A tryptophan in a helix of the monooxygenase nsrS, from Aspergillus novofumigatus, offers a binder both a broad ring to lie against and a hydrogen bond. The binder here is a 124-residue nanobody that reaches it with its CDR3 loop.

Target sequence: MPAPADIQAATLNKFLAAWREGSAPDTMALWSDDFKQRLLPLSLGESSFRSRDQAALFYPGLVENLRNWELHIKEIVHDSARGTAAVYATSQADTPFSGEKWTNEYAIFLSFSEDGTKVCRLEEMMDSAFYQSFVPKFQRYLMGLGGLKK

Starting nanobody: AVQLQASGGGFVQPGGSLRLSCAASGFTGAISAMGWFRQAPGKEREFVSYIDLGSGDTYYEDSVKGRFTISRDNSKNTVYLQMNSLRAEDTATYYCAALVISFGMFGLWYKFYWGQGTQVTVSS

Structure prediction before any mutation:
Amino acid sequence: MPAPADIQAATLNKFLAAWREGSAPDTMALWSDDFKQRLLPLSLGESSFRSRDQAALFYPGLVENLRNWELHIKEIVHDSARGTAAVYATSQADTPFSGEKWTNEYAIFLSFSEDGTKVCRLEEMMDSAFYQSFVPKFQRYLMGLGGLKK
Amino acid sequence: AVQLQASGGGFVQPGGSLRLSCAASGFTGAISAMGWFRQAPGKEREFVSYIDLGSGDTYYEDSVKGRFTISRDNSKNTVYLQMNSLRAEDTATYYCAALVISFGMFGLWYKFYWGQGTQVTVSS
């Protein structure tokens, strides 16, 4: 039986606030013990879900080199009867290289834990066109830095 | 356990050649790029060359361009640096590096992994 809708909504609002702030610790505090996470589209990555411990390897370093982080929530669809939600959002930020702007677009899909107080599943559909254009530029930037950093 | 095992260093006279190898193991995701850096005594580590493991595109620091060639095996787990027309200035410890880039709702992560290094000494 899914938890009451207002409990789910409170959890969702905490998740969105953590995302808007760019706070990995606050986001991770909402993960259930059995939390699993996957990147979409599947054509760009692994099809398997990451466990809680595996996802934690990636989250703490996010937005470290981005300035002026902004997140704009466009739409929320909350299906309290199924204990799920979907969120459409965009983000923008300044990068430290080549005048390149961070501009990304998301559809995320999440499920609430049985008691509704945690997130137990997260799937993140990201902008493939941005990914394919941005990553090679970021790679060249990082390789220039690799020789200068300890 | 992630490991990068670099080999192929040695002593060579000016004008000679050496071939470095770097084998990657223990990575759970795709490696975005692999490459070589070098550090001479008393100097900062400097970029030498890298290969984009997705596209196969190669990149070189200007002072080695035309003399060094980076390549990979079919498995994409091993990269090579063919070093020709070696000069005294090429004397350094050469480090293999692997760059992992990942993507998420908070942006991009990256991490460099480094091998132990292999010594190249160019002297008459």

All structures and binding outcomes here are computed, not measured. Numbering runs sequentially along each chain, with no antibody scheme. Each mutant is made from the template, the best design so far, and its substitutions are kept only if it becomes the new template.

Problem: What happens to binding when the nanobody carries F106E?

Solution: Binding probably stays level in the model. Binder Phe106, in CDR3, rests against a patch including target Trp19, Tyr59, Leu62 and Val63. Glutamate retains only Tyr59 and approaches the like-charged target Glu124, but a salt bridge to target Arg50 may compensate.

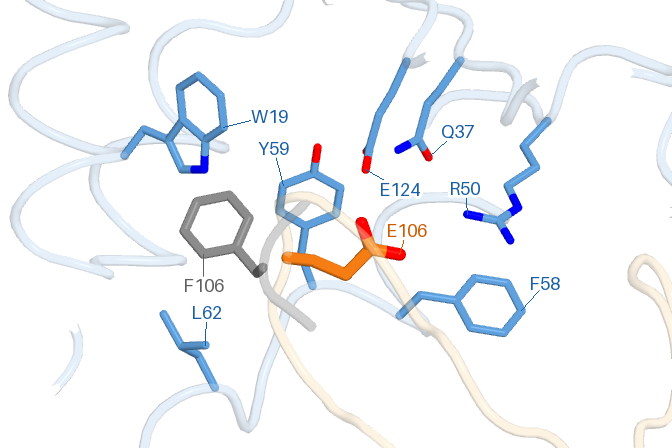
F106E, with the old side chain gray, the new one orange, and target residues including Trp19, Arg50 and Glu124 blue. In every panel, a dashed line is a polar contact in that particular model; the text goes by what most predictions agree on, which may be fewer bonds.

Problem: Would the L108A mutant bind better or worse than the template?

Solution: Slightly better, by prediction, and it becomes the template. Shortening this CDR3 side chain gives up target Trp102 and Phe134 but keeps Phe138. A backbone-to-backbone hydrogen bond forms with target Leu62, perhaps because the loop can settle closer.

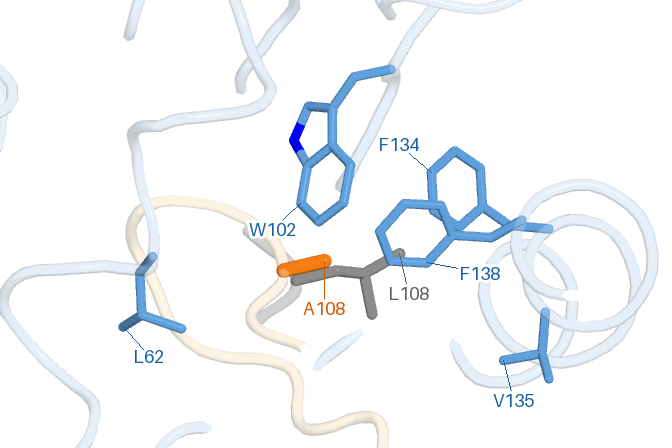
L108A with target Leu62, Trp102, Phe134 and Phe138.

Problem: Suppose we introduce A33T. What happens to binding?

Solution: Predicted binding stays put. In CDR1, alanine only grazes target Gln139 and Met143, whereas threonine hydrogen-bonds to the first and leans on the second. Binder Ser32 loses its backbone bond to Gln139, possibly cancelling the gain.

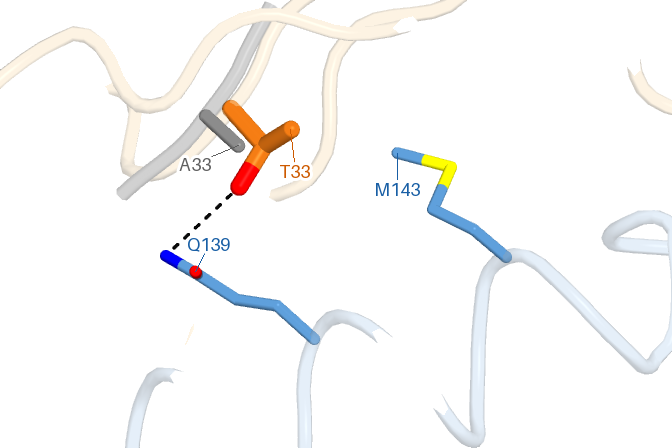
A33T beside target Gln139 and Met143.

Problem: If we swap in G104M, does the binder hold on any differently?

Solution: Not really; the modelled hold is unchanged. Methionine at this CDR3 position reaches target Arg50, Phe58, Tyr59 and Leu62, where glycine makes little contact. The contacts do not explain why this brings no gain.

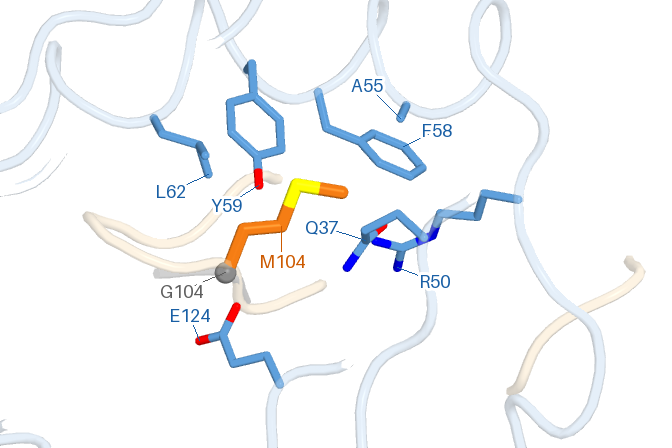
G104M among target Arg50, Phe58, Tyr59 and Leu62.

Problem: If we make G107V, do we lose affinity?

Solution: Yes, predicted affinity falls. Binder Gly107, in CDR3, only brushes the target. Valine presses on target Leu62, Val63 and Leu66, while neighbouring binder Phe106 loses target Ser23 and Ala24. The branched side chain may displace the loop.

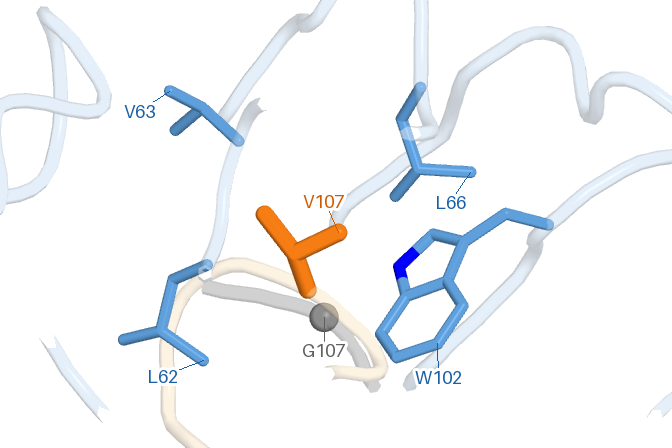
G107V near target Leu62, Val63 and Leu66.

Problem: Should A33Q/D52N/G107I go into the affinity-maturation round?

Solution: No; it is predicted to undermine binding severely. Binder Gln33 and Asn52 (CDR2) both engage target Gln139, which loses its bond to the binder Ser32 backbone. Binder Ile107 adds bulk against target Leu62, Val63 and Leu66. That echoes G107V, though no substitution here can be blamed alone.

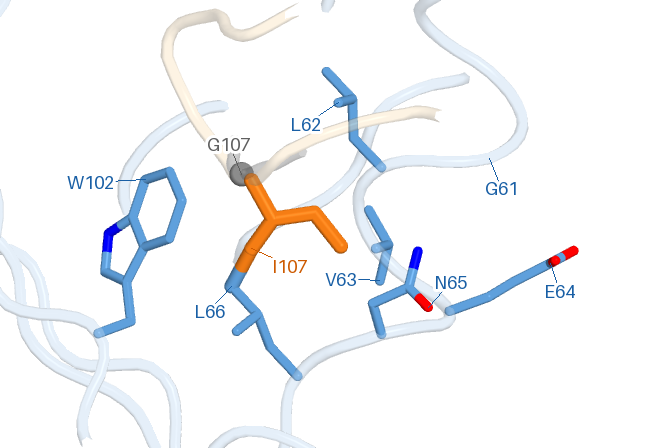
G107I with target Leu62, Val63, Asn65, Leu66 and Trp102.

Problem: What happens to binding when the nanobody carries S32H?

Solution: Binding is expected to stay level. This CDR1 position trades its hydrogen bonds with target Gln139 for one with target Tyr131. Binder Asp52 picks up a bond to Gln139, which may balance the exchange.

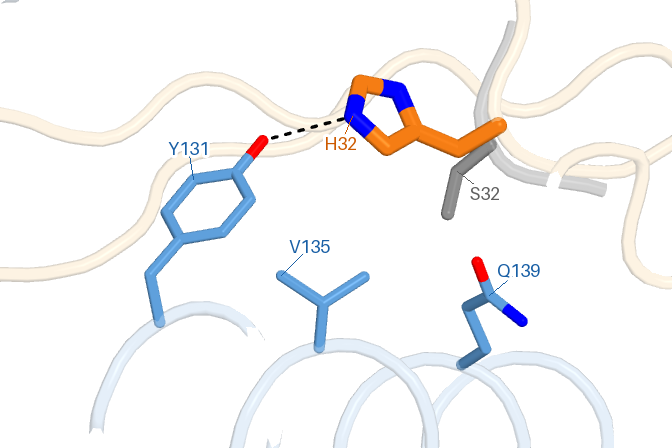
S32H beside target Tyr131, Val135 and Gln139.

Problem: Would I101M/G107R/Y110I bind better or worse than the template?

Solution: Far worse, in the prediction. Binder Ile101 and Tyr110, in CDR3, each cover target Phe138 and Leu142; Met101 loses Leu142 and Ile110 loses Phe138. Binder Arg107 gains a salt bridge to target Glu64. Thinner hydrophobic cover or the loss of glycine could be responsible.

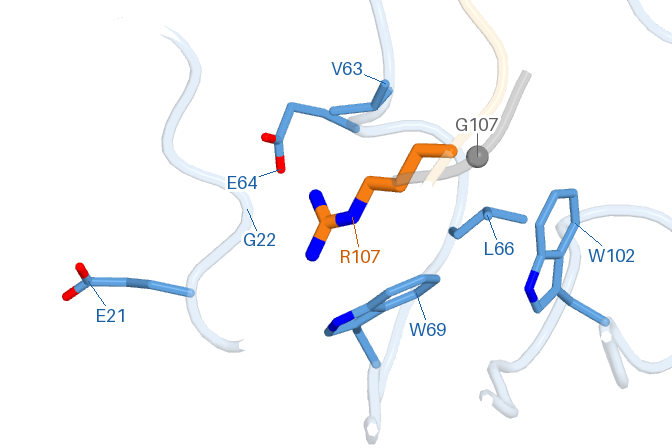
G107R near target Val63, Glu64 and Trp69.

Problem: Suppose we introduce Y59W/M105R/F112N. What happens to binding?

Solution: Computed binding decreases sharply. Binder Trp59, in CDR2, still meets target Arg140. In CDR3, Arg105 pairs with target Glu124 but brings charge among aromatic rings, while Asn112 abandons phenylalanine's hydrophobic contact with target Leu142 and Met143. Either could be costly.

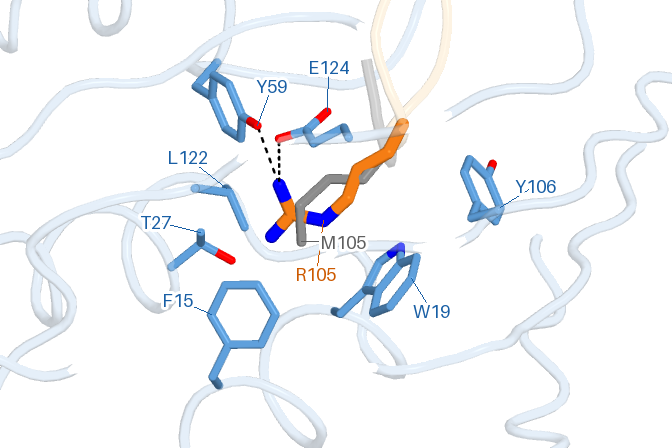
M105R among target Phe15, Trp19, Tyr59, Tyr106 and Glu124.

Problem: If we swap in Y110H, does the binder hold on any differently?

Solution: Yes, it is predicted to hold on better, and Y110H joins L108A in the template. The smaller ring meets target Phe138 and Leu142 just as tyrosine does, so the contacts leave the gain unexplained.

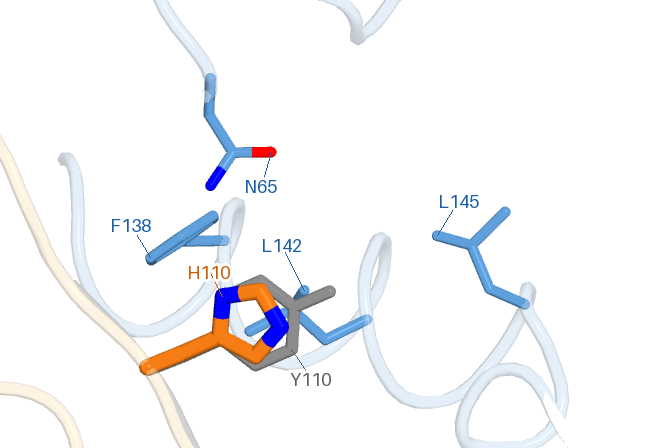
Y110H with target Asn65, Phe138 and Leu142.

Problem: If we make M105A/F106L/A108V, do we lose affinity?

Solution: No, predicted affinity rises slightly, and all three enter the template. Binder Ala105 keeps the backbone hydrogen bonds to target Trp19, Tyr106 and Glu124, and binder Leu106 covers part of phenylalanine's patch. Binder Val108 regains target Trp102 and Phe134 while preserving the Leu62 bond. The credit cannot be divided among them.

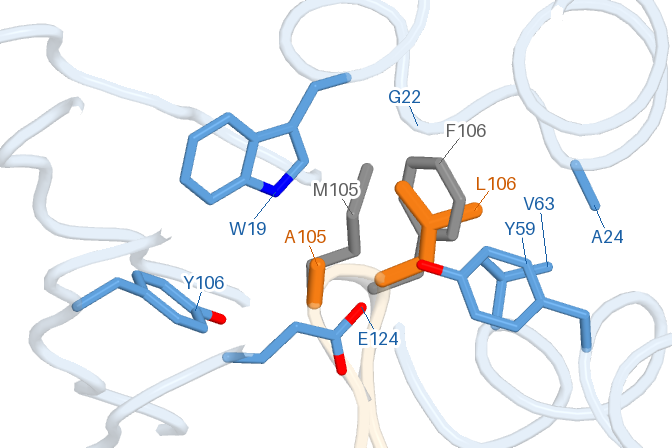
F106L and M105A near target Trp19, Tyr59, Tyr106 and Glu124.

Problem: Should G107N go into the affinity-maturation round?

Solution: No; modelled binding suffers badly. Asparagine hydrogen-bonds to target Glu64, but target Leu62 loses both its contact with binder Leu106 and its backbone bond to binder Val108. With polar and nonpolar replacements both faring poorly, the loop probably needs glycine's small size or flexibility.

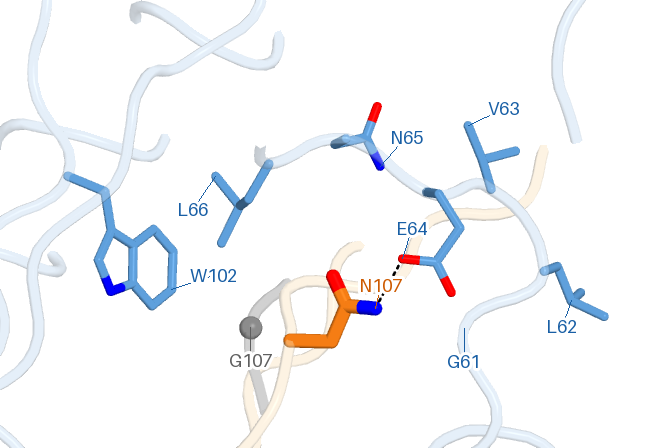
G107N beside target Leu62, Glu64 and Leu66.

Problem: What happens to binding when the nanobody carries F103V?

Solution: Computed binding stays about level. At this CDR3 position, valine lets go of target Leu39, Phe134 and Val135 but retains Trp102, Met126 and Tyr131. That hydrophobic core seems sufficient.

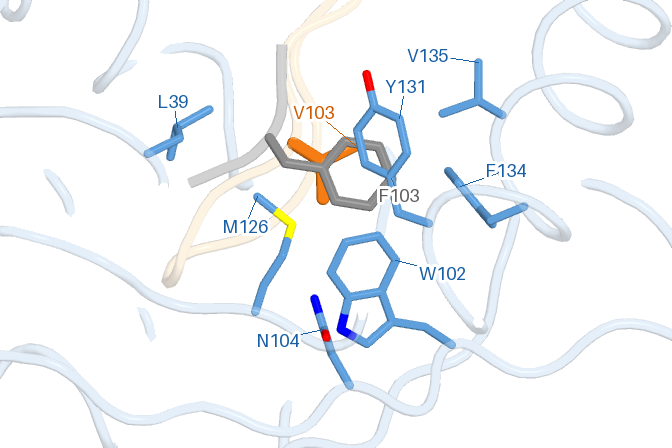
F103V among target Trp102, Met126, Tyr131 and Phe134.

Problem: Would L99Y/F103V/V108W bind better or worse than the template?

Solution: Far worse, by prediction. Binder Tyr99, in CDR3, loses leucine's contact with target Met143, and the bulky binder Trp108 extends to target Asn65, Leu66 and Pro96. Since F103V alone is neutral, suspicion falls on the other two or on the combination.

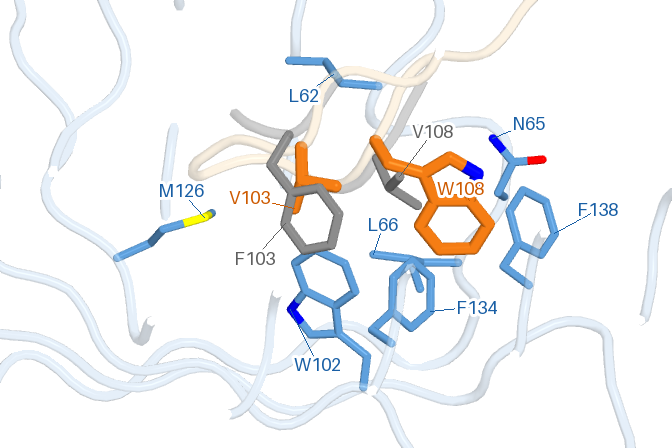
V108W and F103V with target Asn65, Leu66, Trp102 and Met126.

Problem: Suppose we introduce L106M. What happens to binding?

Solution: Modelled binding stays put. Methionine keeps target Trp19 and Leu62, exchanging target Tyr59 for Ser23, Thr27 and Val63. This patch appears to accept quite different side chains.

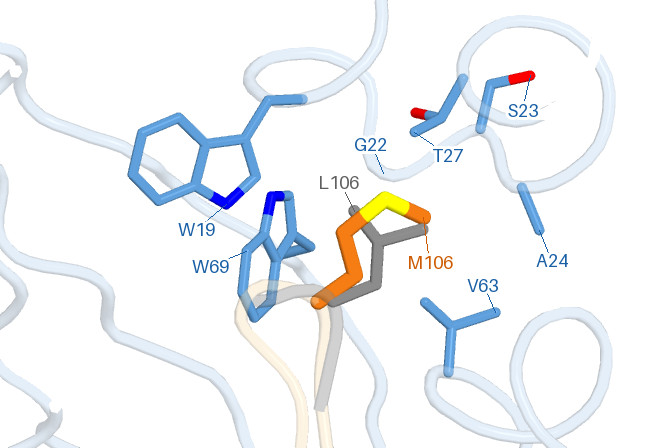
L106M near target Trp19, Ser23, Thr27 and Val63.

Problem: If we swap in V108M, does the binder hold on any differently?

Solution: Yes, its predicted hold weakens. Methionine keeps valine's contacts and stretches to target Asn65, Leu66 and Thr95, while binder His110 loses a hydrogen bond to Asn65. A long side chain may crowd this corner.

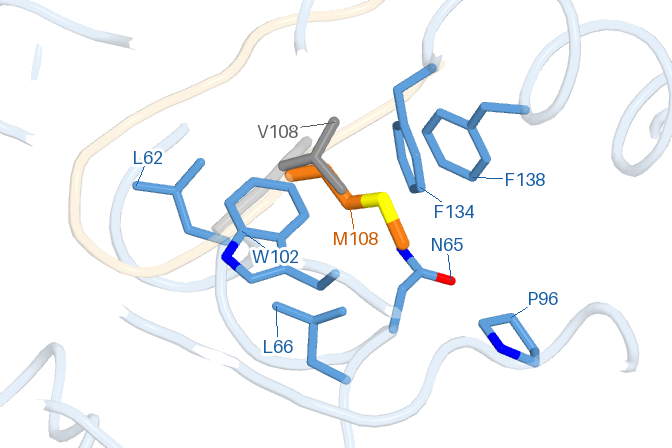
V108M with target Leu62, Asn65, Leu66 and Trp102.

Problem: If we make F103I, do we lose affinity?

Solution: No, predicted affinity is kept. Like valine, isoleucine preserves contact with target Trp102, Met126 and Tyr131. Binder His110 loses its bond to target Asn65 here too, suggesting that this bond is dispensable.

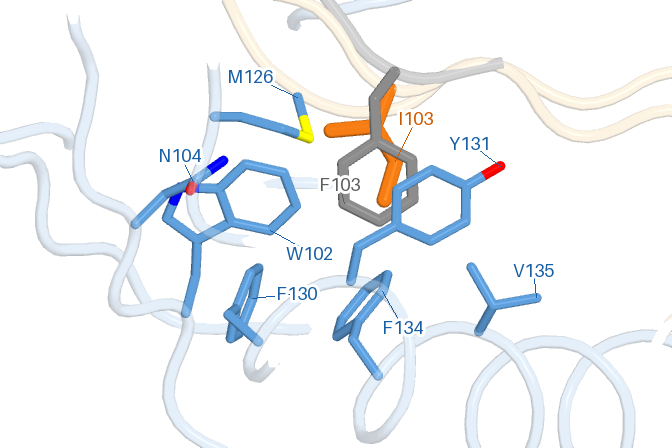
F103I among target Trp102, Met126, Tyr131 and Phe134.

Problem: Should H110T go into the affinity-maturation round?

Solution: It is optional; computed binding seems unaffected. Threonine drops the hydrogen bond to target Asn65 yet still touches target Phe138 and Leu142, so a ring appears unnecessary here.

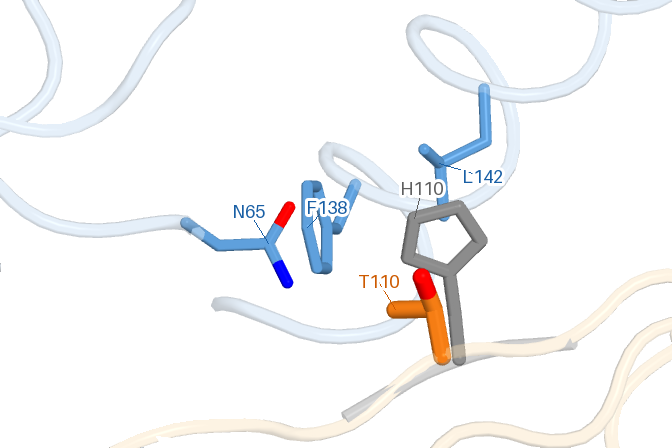
H110T beside target Asn65, Phe138 and Leu142.

Problem: What happens to binding when the nanobody carries D52N?

Solution: Binding is expected to stay level. Asparagine removes a charge, stays against target Gln139 and adds a hydrogen bond to it. D52N thus looks an unlikely cause of the decline with A33Q/D52N/G107I, although the template differs.

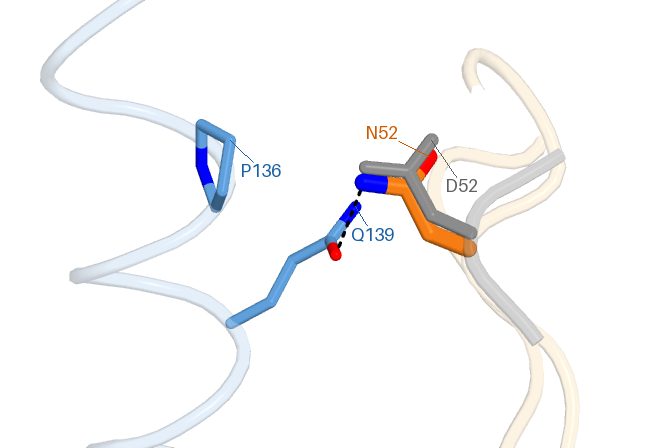
D52N near target Pro136 and Gln139.

The best design overall carries M105A/F106L/L108V/Y110H relative to the start. It is predicted to bind far better, and its interface is modelled with confidence.

Final nanobody: AVQLQASGGGFVQPGGSLRLSCAASGFTGAISAMGWFRQAPGKEREFVSYIDLGSGDTYYEDSVKGRFTISRDNSKNTVYLQMNSLRAEDTATYYCAALVISFGALGVWHKFYWGQGTQVTVSS

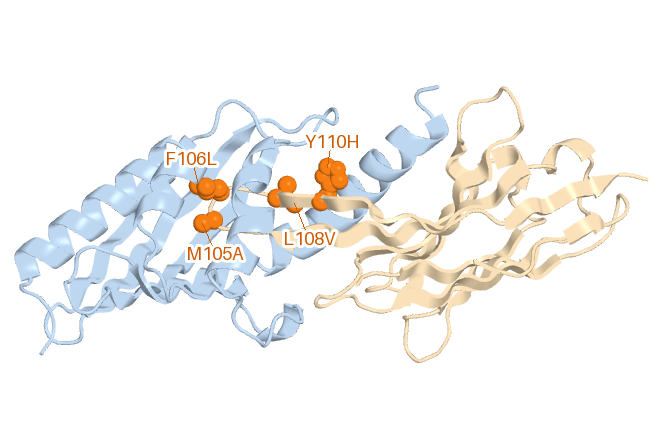
The whole final complex, with the target pale blue, the binder pale orange and side chains that differ from the start as orange spheres.

The predictions favor a binder whose CDR3 combines backbone hydrogen bonds with moderately sized hydrophobic side chains. Binder position 105 bonds through its backbone to target Trp19, Tyr106 and Glu124, for which alanine suffices. Position 107 is best left as glycine, and position 108 suits a compact alanine or valine whose backbone can meet target Leu62. There is more freedom at binder 103 (phenylalanine, valine or isoleucine), 106 (leucine or methionine, among others) and 110 (histidine or threonine over tyrosine).

Along the target helix bearing Gln139, Leu142 and Met143, the favored designs keep a hydrogen bond from binder Ser32 and hydrophobic cover from binder Leu99, Ile101 and Phe112, though those three are never varied alone. The things to avoid are a side chain at binder 107, long or bulky residues at 108 and, less certainly, charge at 105 or a polar residue at 112. Extra contacts alone do not reliably improve predicted binding.